Designing a minibinder against a cupin domain-containing protein

The target was a cupin domain-containing protein from the Terrabacteria group.

Target sequence: MKLFRFDQQVGRKIERFDSAHATISRIMQTPGPVHIGCIHLDASGVVGYHPAVVSQLFLVVSGEGWVRGEEEERIPIAAGQAAFWIAGEGHESGTEKGMVALVIEGEGLDPDSFMPLLQV

Starting binder sequence: DLLETLRGLLDIMQADPSLWRDYSKAFRAVAARLEEATAGDPELRRRYERIYSEFIAFLRANFYIN

Predicted structure:
């Protein structure tokens, strides 16, 4: 499992076309097809442990919770942060108070090219 | 033989999908070695890629949530 950030602090100001007070944080680019879904986790919600079918990017857009890979340790995650799993990797996600995430699934996703790693 | 090992791991999971927990990590570790070892060998690379495609198909058939 890899963790990334796409919050405003890692973004770039949008200055063209008379733009103001706007920032873009680039997330990913792919030439291939993707499936995009939105997971709504209500309070105490869990997506139980299972393998990723293909590369999966889990982009938290609202709320907070936790994610895990095969290491069993639950890692905190919040809005503006992402988790990435490869095909066949066991993973799980959950929340205490609620979390909304966009899920992008596809072959050969490469979030490293655009998002900084979330680590110390 | 890394290709025989990779095939064997996939065969185990295809026979009993509940064993994915025990063998998926090993499969991916052998696949990572083959990814490197098949660089510059197109025939061996094609054999590796065929087995990997079957693994993706196995995952899709058994664990797709959508």
């Amino acid at each position: 499992m890899k963790l990334f950030r796409f919050d405003q602090q890692v973004g770039r100001k949008i200055e063209r076309f008379d733009s103001a007070h706007a920032t873009i944080s680039r997330i990913m680019q792919t030439p291939g097809p993707v499936h995009i879904g939105c997971i709504h986790l209500d309070a105490s919600g869990v997506v139980g442990y299972h393998p990723a079918v293909v590369s999966q990017l889990f982009l938290v857009v609202s709320g907070e919770g936790w994610v895990r890979g095969e290491e069993e340790e639950r890692i905190p995650i919040a809005a503006g942060q992402a988790a990435f799993w490869i095909a066949g990797e066991g993973h799980e996600s959950g929340t205490e108070k609620g979390m909304v995430a966009l899920v992008i699934e596809g072959e050969g996703l490469d979030p490293d090219s655009f998002m900084p790693l979330l680590q110390v | 033989d890394l290709l025989e090992t990779l095939r064997g791991l996939l065969d185990i999971m295809q026979a009993d999908p509940s064993l994915w927990r025990d063998y998926s990590k090993a499969f991916r570790a052998v696949a990572a070695r083959l990814e490197e070892a098949t660089a510059g060998d197109p025939e061996l690379r094609r054999r590796y890629e065929r087995i990997y495609s079957e693994f993706i198909a196995f995952l899709r058939a058994n664990f797709y949530i959508n």

All structures and shifts in binding described here were computed by a model, and none was measured.

Mutant 1 carried p.Ile56Leu in the binder's third helix, where isoleucine had grazed target Val53 and Ala87. It gave a predicted gain over the starting design and became the parent, the design on which further changes were made and judged. Leu56 brushed the same residues and target Glu107, while binder Arg60 loosened from target Val53. These contacts did not explain the gain.

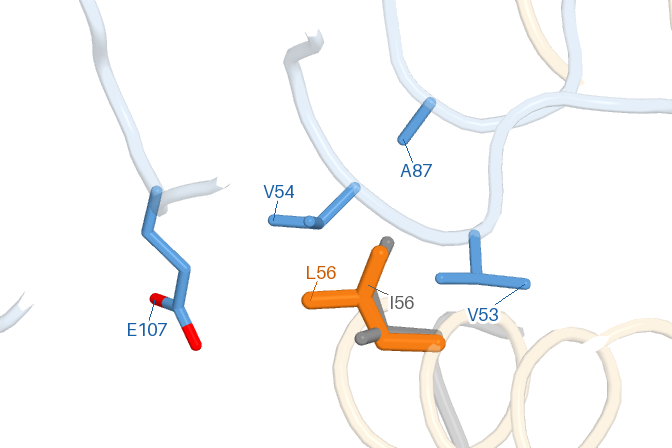
Binder p.Ile56Leu near target Val53, Ala87 and Glu107, with the old side chain gray, the new one orange and target residues blue. These views use one predicted model apiece and draw its polar contacts as dashes; the description keeps to bonds found in a majority of the models.

Mutant 2 combined p.Lys25Tyr, p.Arg28Tyr and p.Arg60Val. In the binder's second helix, Arg28 had formed a salt bridge with target Glu70 and rested against Ile86, Gly88 and Glu89. Binder Lys25 and Arg60 had skimmed target Glu70 and Val53, respectively. The predicted loss was large. The binder could not be placed reliably, perhaps because tyrosine could not replace the charge pairing with Glu70.

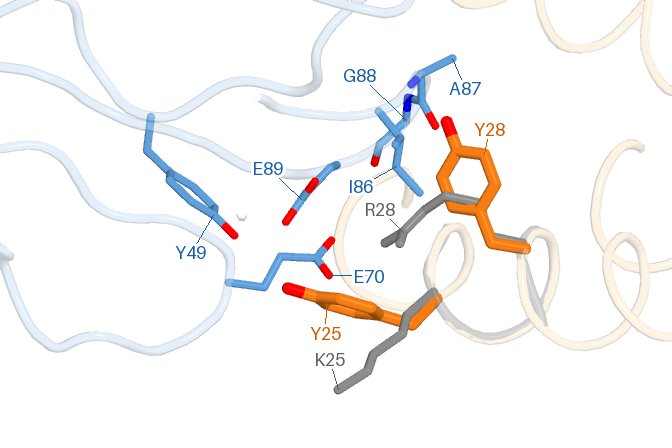
Binder p.Arg28Tyr and p.Lys25Tyr, laid onto the parent's pose beside target Glu70, Ile86 and Glu89.

Mutant 3 paired p.Phe55Trp with p.Tyr64Arg. Binder Phe55, in the third helix, had lain against target Gly88, and the loop residue Tyr64 against target Val53. A predicted gain made this the parent. Trp55 stayed on Gly88, Arg64 only brushed target His35 and Val53, and binder Leu56 settled against target Glu107. The larger ring may have covered the glycine backbone better, but neither change was tested alone.

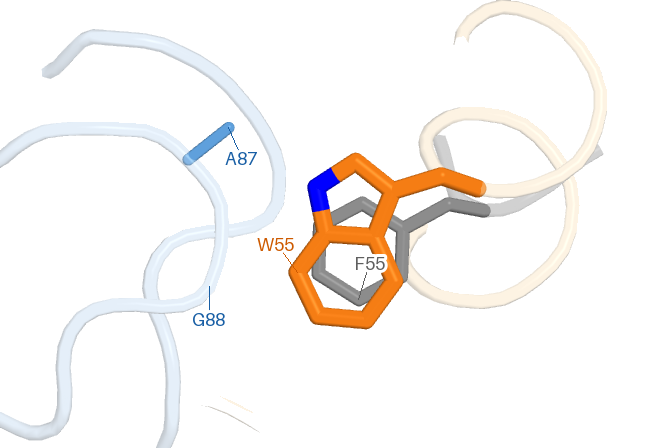
Binder p.Phe55Trp with target Ala87 and Gly88.

Mutant 4 introduced p.Arg50Glu and p.Tyr52Arg in the third helix. Arg50 had made no lasting target contact, and Tyr52 had just reached target Ala87. Predicted binding was essentially unchanged, and the parent stayed. Arg52 formed a salt bridge with target Glu107, whose benefit may have been offset by the cost of drawing charges out of water.

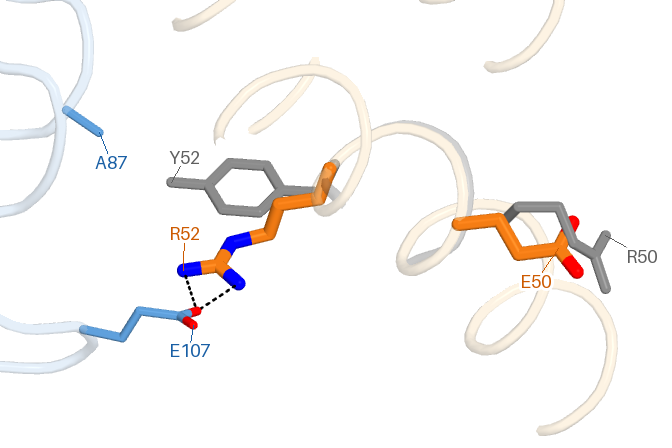
Binder p.Tyr52Arg and p.Arg50Glu with target Ala87 and Glu107.

Mutant 5 repeated p.Arg50Glu and p.Tyr52Arg and added p.Leu19Gly, at a loop position with no stable target contact. The result was a predicted gain, and all three changes were carried forward. Arg52 again paired with target Glu107. Binder Trp55 took over from Leu59 against target Ala87, binder Leu56 eased off Glu107, and binder Arg21 came near the like-charged target Arg68. Only Gly19 separated this mutant from the last. Since it did not engage the target, it may have acted by relaxing the loop before the second helix.

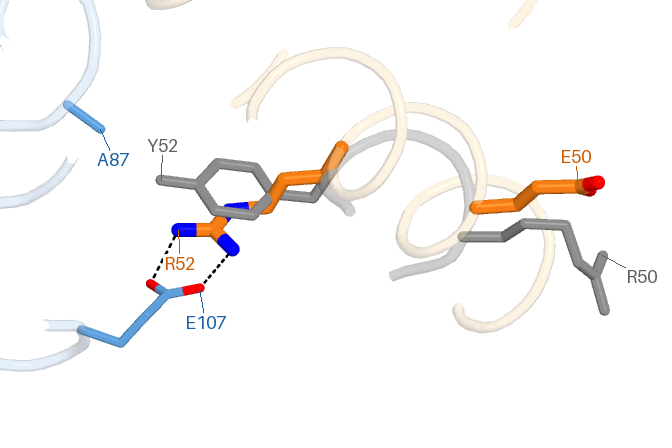
Binder p.Tyr52Arg and p.Arg50Glu in mutant 5, near target Ala87 and Glu107.

Mutant 6 carried p.Asp22Glu, p.Leu56Ile and p.Leu59Asn. Asp22 had no regular partner, Leu56 had grazed target Val53, Ala87 and Glu107, and Leu59, in the third helix, had covered target Pro51, Val53 and Gly88. Neither gain nor loss was predicted, so the parent was kept. Asn59 retained only Val53, Ile56 met target Val54, and binder Arg21 no longer sat near target Arg68. These shifts may have cancelled out.

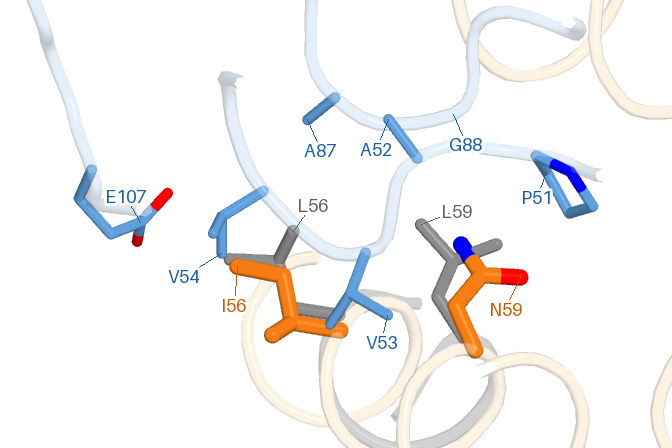
Binder p.Leu59Asn and p.Leu56Ile with target Pro51, Val53, Val54 and Gly88.

Mutant 7 tested p.Ala57Ser, at a third-helix position without persistent target contact. Predicted binding held level, and the change was not kept. Serine found no partner either, which probably explained the indifference.

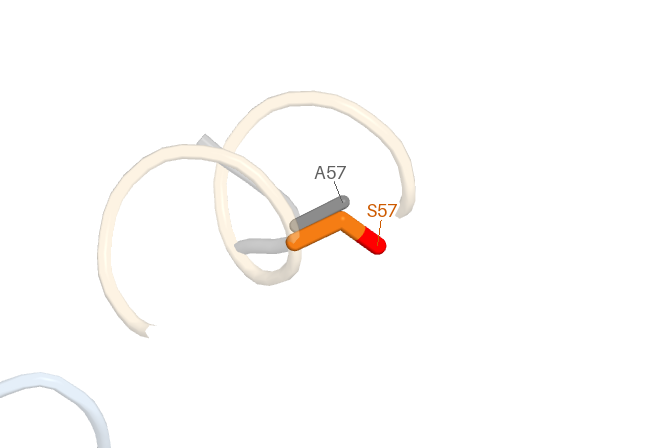
Binder p.Ala57Ser, with no target residue close enough to draw.

Mutant 8 joined p.Arg21Lys to p.Leu59Phe. Arg21, in the second helix, had leaned on target Tyr49 near Arg68, and Leu59 on target Pro51, Val53 and Gly88. A large predicted loss followed. Both new residues kept those packing partners, but binder Arg52 lost its salt bridge to target Glu107. The bulkier phenylalanine might have shifted the third helix, though the lysine could also have contributed.

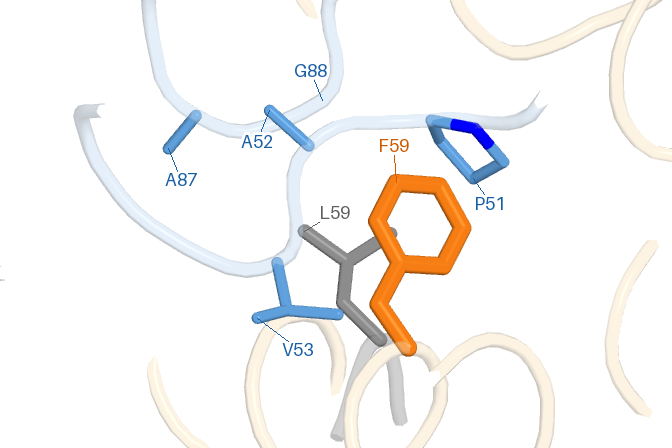
Binder p.Leu59Phe with target Pro51, Val53 and Gly88.

Mutant 9 comprised p.Trp20Asp, p.Arg28Tyr and p.Phe63Val. Trp20, in the second helix, had spanned target Tyr49, His50, Pro51 and Gly90. Binder Arg28 had paired with target Glu70, and binder Phe63 had rested on target Pro51. This brought a large predicted loss and no dependable binding pose. Removing the aromatic cover of Pro51 along with the salt bridge probably left too little to anchor the binder.

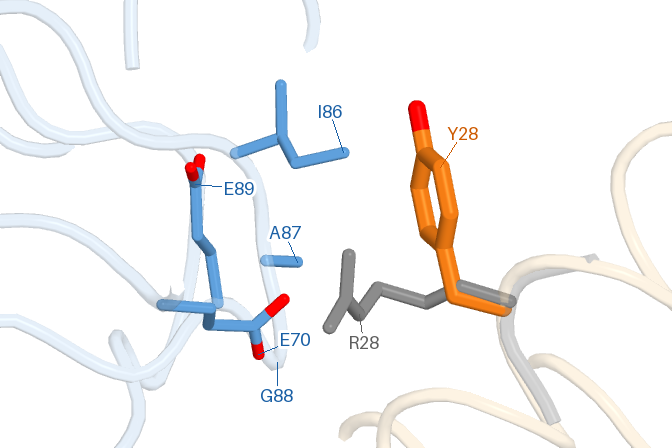
Binder p.Arg28Tyr, laid onto the parent's pose near target Glu70, Ile86 and Gly88.

Mutant 10 made the single change p.Trp20Tyr, replacing the ring that lay across target Tyr49, His50, Pro51 and Gly90. The predicted loss was large. Tyr20 kept only Pro51 and formed a hydrogen bond to the backbone of target Gly88, while binder Ser24 lost its own bond there. The site seemed to need tryptophan's broad double ring, for which a smaller aromatic was a poor substitute.

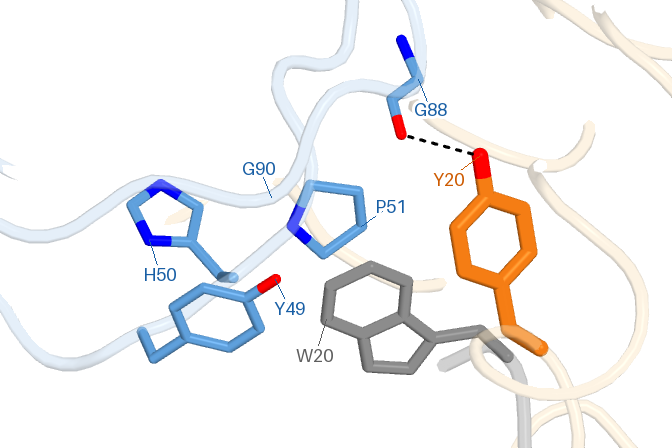
Binder p.Trp20Tyr with target Tyr49, His50, Pro51, Gly88 and Gly90.

Mutant 11 carried p.Arg28Lys and p.Arg52Gln, replacing the arginines paired with target Glu70 and Glu107, respectively. It suffered a large predicted loss. Lys28 kept the salt bridge and bonded to the backbone of target Gly88 but lacked arginine's packing, and Gln52 disengaged. Binder Ser24 lost its hydrogen bond, and binder Trp55 came off target Ala87 and Gly88. Keeping a positive charge at position 28 was apparently not enough in this combination.

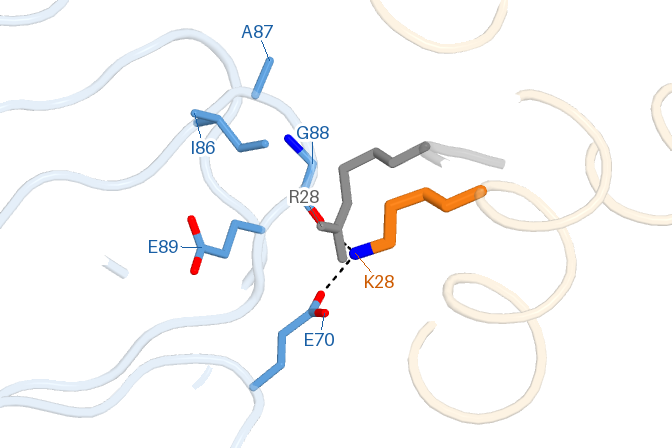
Binder p.Arg28Lys with target Glu70, Ile86, Gly88 and Glu89.

Mutant 12 combined p.Trp20Ile and p.Arg21Leu. Both old residues had touched target Tyr49, with the tryptophan also reaching His50, Pro51 and Gly90. The outcome was a large predicted loss. Ile20 held only Pro51, while Leu21 lay against Tyr49 and Pro51. At target Gly88, binder Ser24 traded its hydrogen bond for simple contact and binder Leu59 withdrew. As in mutant 10, a smaller residue at position 20 probably left the patch undercovered.

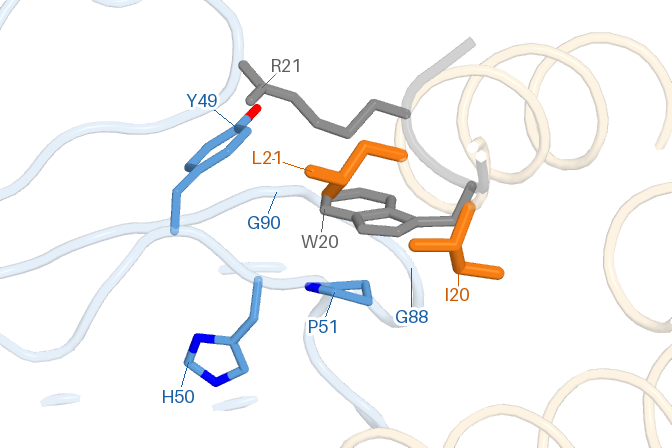
Binder p.Trp20Ile and p.Arg21Leu with target Tyr49, His50 and Pro51.

Mutant 13 brought together p.Ser24Ala, p.Arg28Val and p.Phe63His. The old residues had, in that order, bonded to the backbone of target Gly88, paired with Glu70 and covered Pro51. A large loss was predicted, and the binder's placement became uncertain. Alanine and valine side chains could make neither polar interaction, a plausible cause, although the histidine's share was unknown.

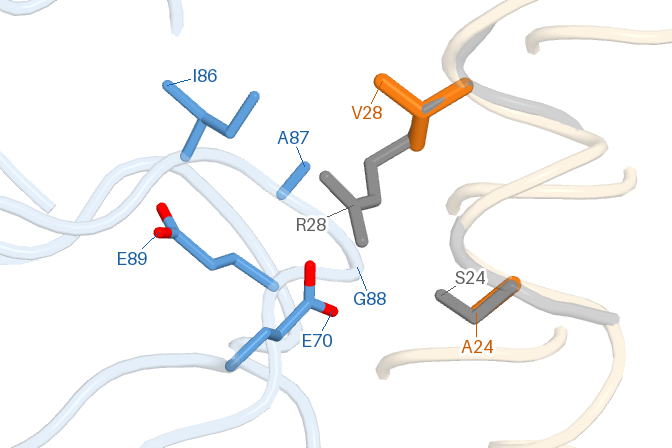
Binder p.Arg28Val and p.Ser24Ala, laid onto the parent's pose by target Glu70 and Gly88.

Mutant 14 paired p.Leu56Ile with p.Arg64Pro. Both old residues had skimmed target Val53, and the leucine also Ala87 and Glu107. The pair produced a large predicted loss. Ile56 kept its light contacts and added target Val54, Pro64 had no steady partner, and binder Leu59 left target Gly88. Proline may have distorted the binder's terminal loop, but its effect was not isolated.

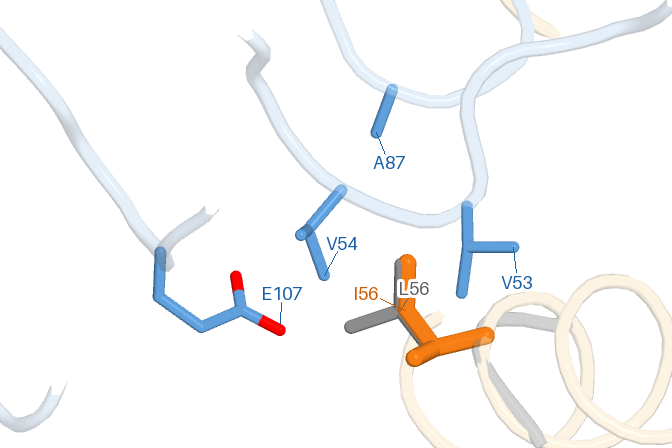
Binder p.Leu56Ile with target Val53, Val54, Ala87 and Glu107.

Mutant 15 carried p.Trp20Ile, p.Arg28Gln and p.Arg60Leu. In the parent, Trp20 covered the patch around target Pro51, Arg28 bridged to target Glu70, and Arg60 rested on target Val53. There was a large predicted loss, with no trustworthy pose. Giving up both the broad ring and the charge pair was the likely reason.

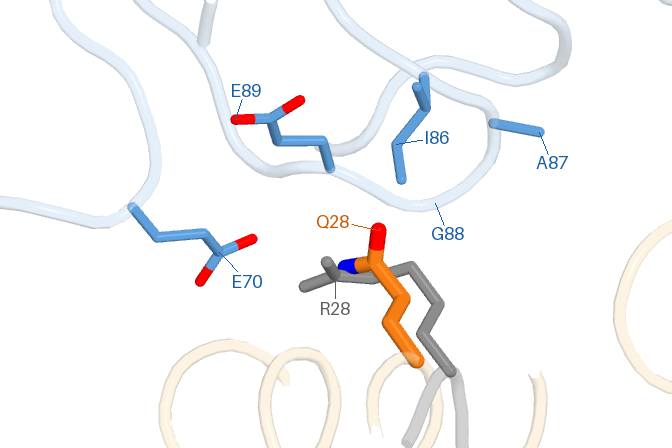
Binder p.Arg28Gln with target Glu70, Ile86 and Glu89.

Mutant 16 revisited p.Lys25Tyr and p.Arg28Tyr, where lysine had grazed target Glu70 and arginine had formed the salt bridge to it. The predicted loss was large, and no clear pose emerged. This echoed mutant 2 without any change at position 60, suggesting that the acidic patch of target Glu70 and Glu89 suited basic side chains better than bulky neutral rings.

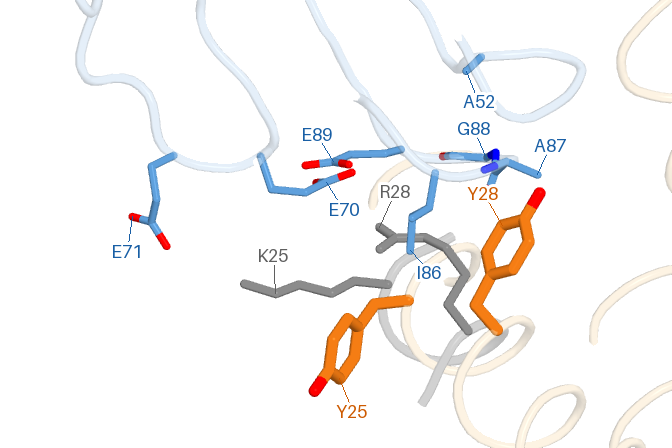
Binder p.Arg28Tyr and p.Lys25Tyr with target Glu70, Glu71 and Glu89.

Mutant 17 introduced p.Trp55Thr and p.Arg64Ile. Trp55 had lain over target Ala87 and Gly88, while Arg64 had only just reached target Val53. A large predicted loss resulted, and the binder could not be positioned with confidence. Threonine, small and poorly suited to helices, probably could not stand in for the ring, though the isoleucine may have mattered too.

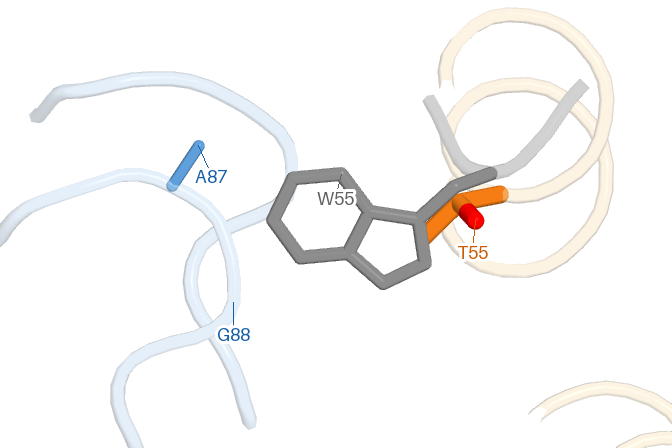
Binder p.Trp55Thr with target Ala87 and Gly88.

Mutant 18 combined p.Arg21Glu and p.Arg64Ser. Arg21 had leaned on target Tyr49 close to target Arg68, and binder Arg64 had brushed target Val53. It showed a predicted gain and became the parent. Glu21 kept the Tyr49 contact without the like-charge encounter, and Ser64 still brushed Val53. Relief of repulsion was a plausible reason, but the changes were not separated.

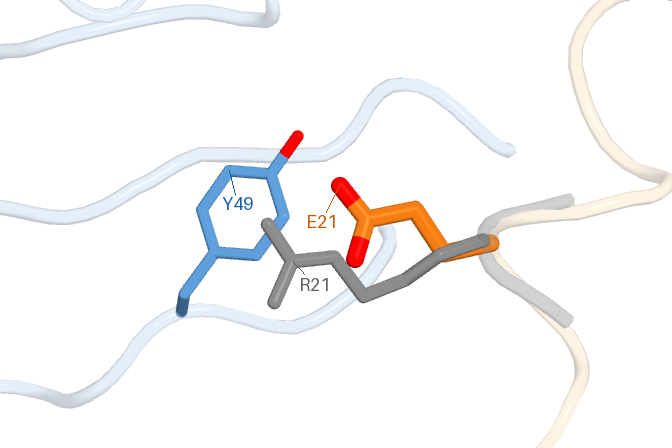
Binder p.Arg21Glu with target Tyr49.

Mutant 19 tested p.Leu56Ile alone, where leucine had lightly touched target Val53, Ala87 and Glu107. The prediction showed no appreciable change, and the parent stood. Ile56 sat more firmly against target Val53 and Val54, and binder Arg60 regained its packing on Val53. Leucine's advantage in mutant 1 thus seemed to depend on context, and proline became the likelier cause of the loss in mutant 14.

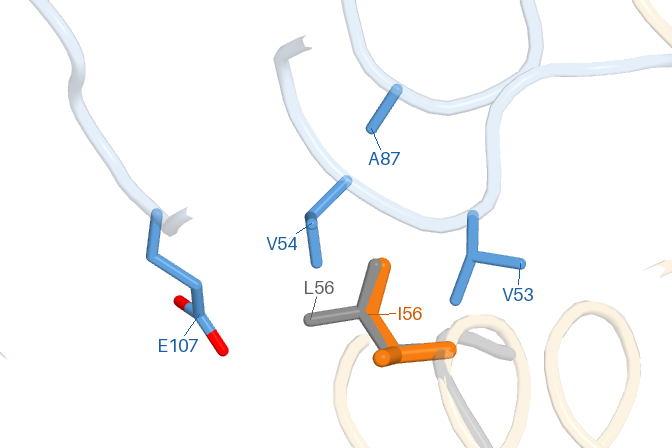
Binder p.Leu56Ile in mutant 19, with target Val53, Val54, Ala87 and Glu107.

The best design overall was mutant 18, with a large predicted gain over the start and a confidently modelled interface. Relative to the starting binder, it carried p.Leu19Gly, p.Arg21Glu, p.Arg50Glu, p.Tyr52Arg, p.Phe55Trp, p.Ile56Leu and p.Tyr64Ser.

Final binder sequence: DLLETLRGLLDIMQADPSGWEDYSKAFRAVAARLEEATAGDPELRRRYEEIRSEWLAFLRANFSIN

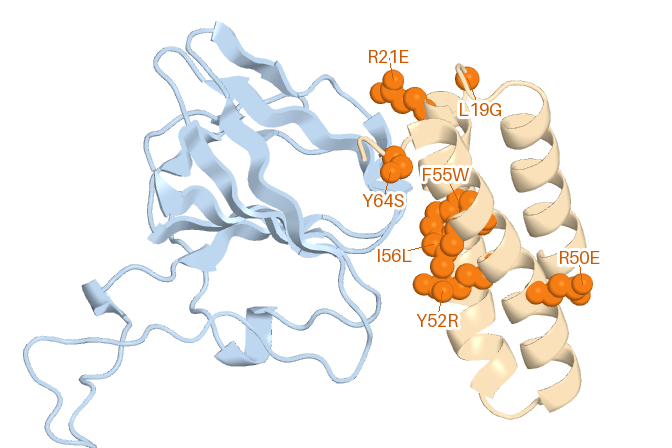
The whole final complex, with the target pale blue, the binder pale orange and side chains that differ from the start as orange spheres.

The predictions favored a binder that covered the target surface around Pro51 and Gly88 with broad side chains and met the nearby glutamates with arginines. The clearest preference was for tryptophan at binder position 20, across target Tyr49, His50, Pro51 and Gly90. Along the same helix, the favored designs kept Ser24 bonded to the backbone of target Gly88 and Arg28 paired with target Glu70, with binder Lys25 alongside. Every mutant lacking Arg28 showed a large predicted loss, although each carried other changes. At binder position 21, near target Arg68, glutamate appeared preferable to a positive charge.

On the third helix, the predictions favored a large aromatic at position 55 over target Ala87 and Gly88, with binder Leu59 and Phe63 against target Pro51. Binder Arg52 supplied a salt bridge to target Glu107, but was part of a gain only with glycine at position 19. The binder's terminal Ile65 and Asn66 contacted target His50 and His35, respectively, and were never varied. Binder position 56 could take leucine or isoleucine, 57 alanine or serine, and 64 arginine or serine. The predictions argued against shrinking Trp20 or replacing Arg28 and, less certainly, against removing the Ser24 hydroxyl or placing a small residue at 55, phenylalanine at 59 or proline at 64.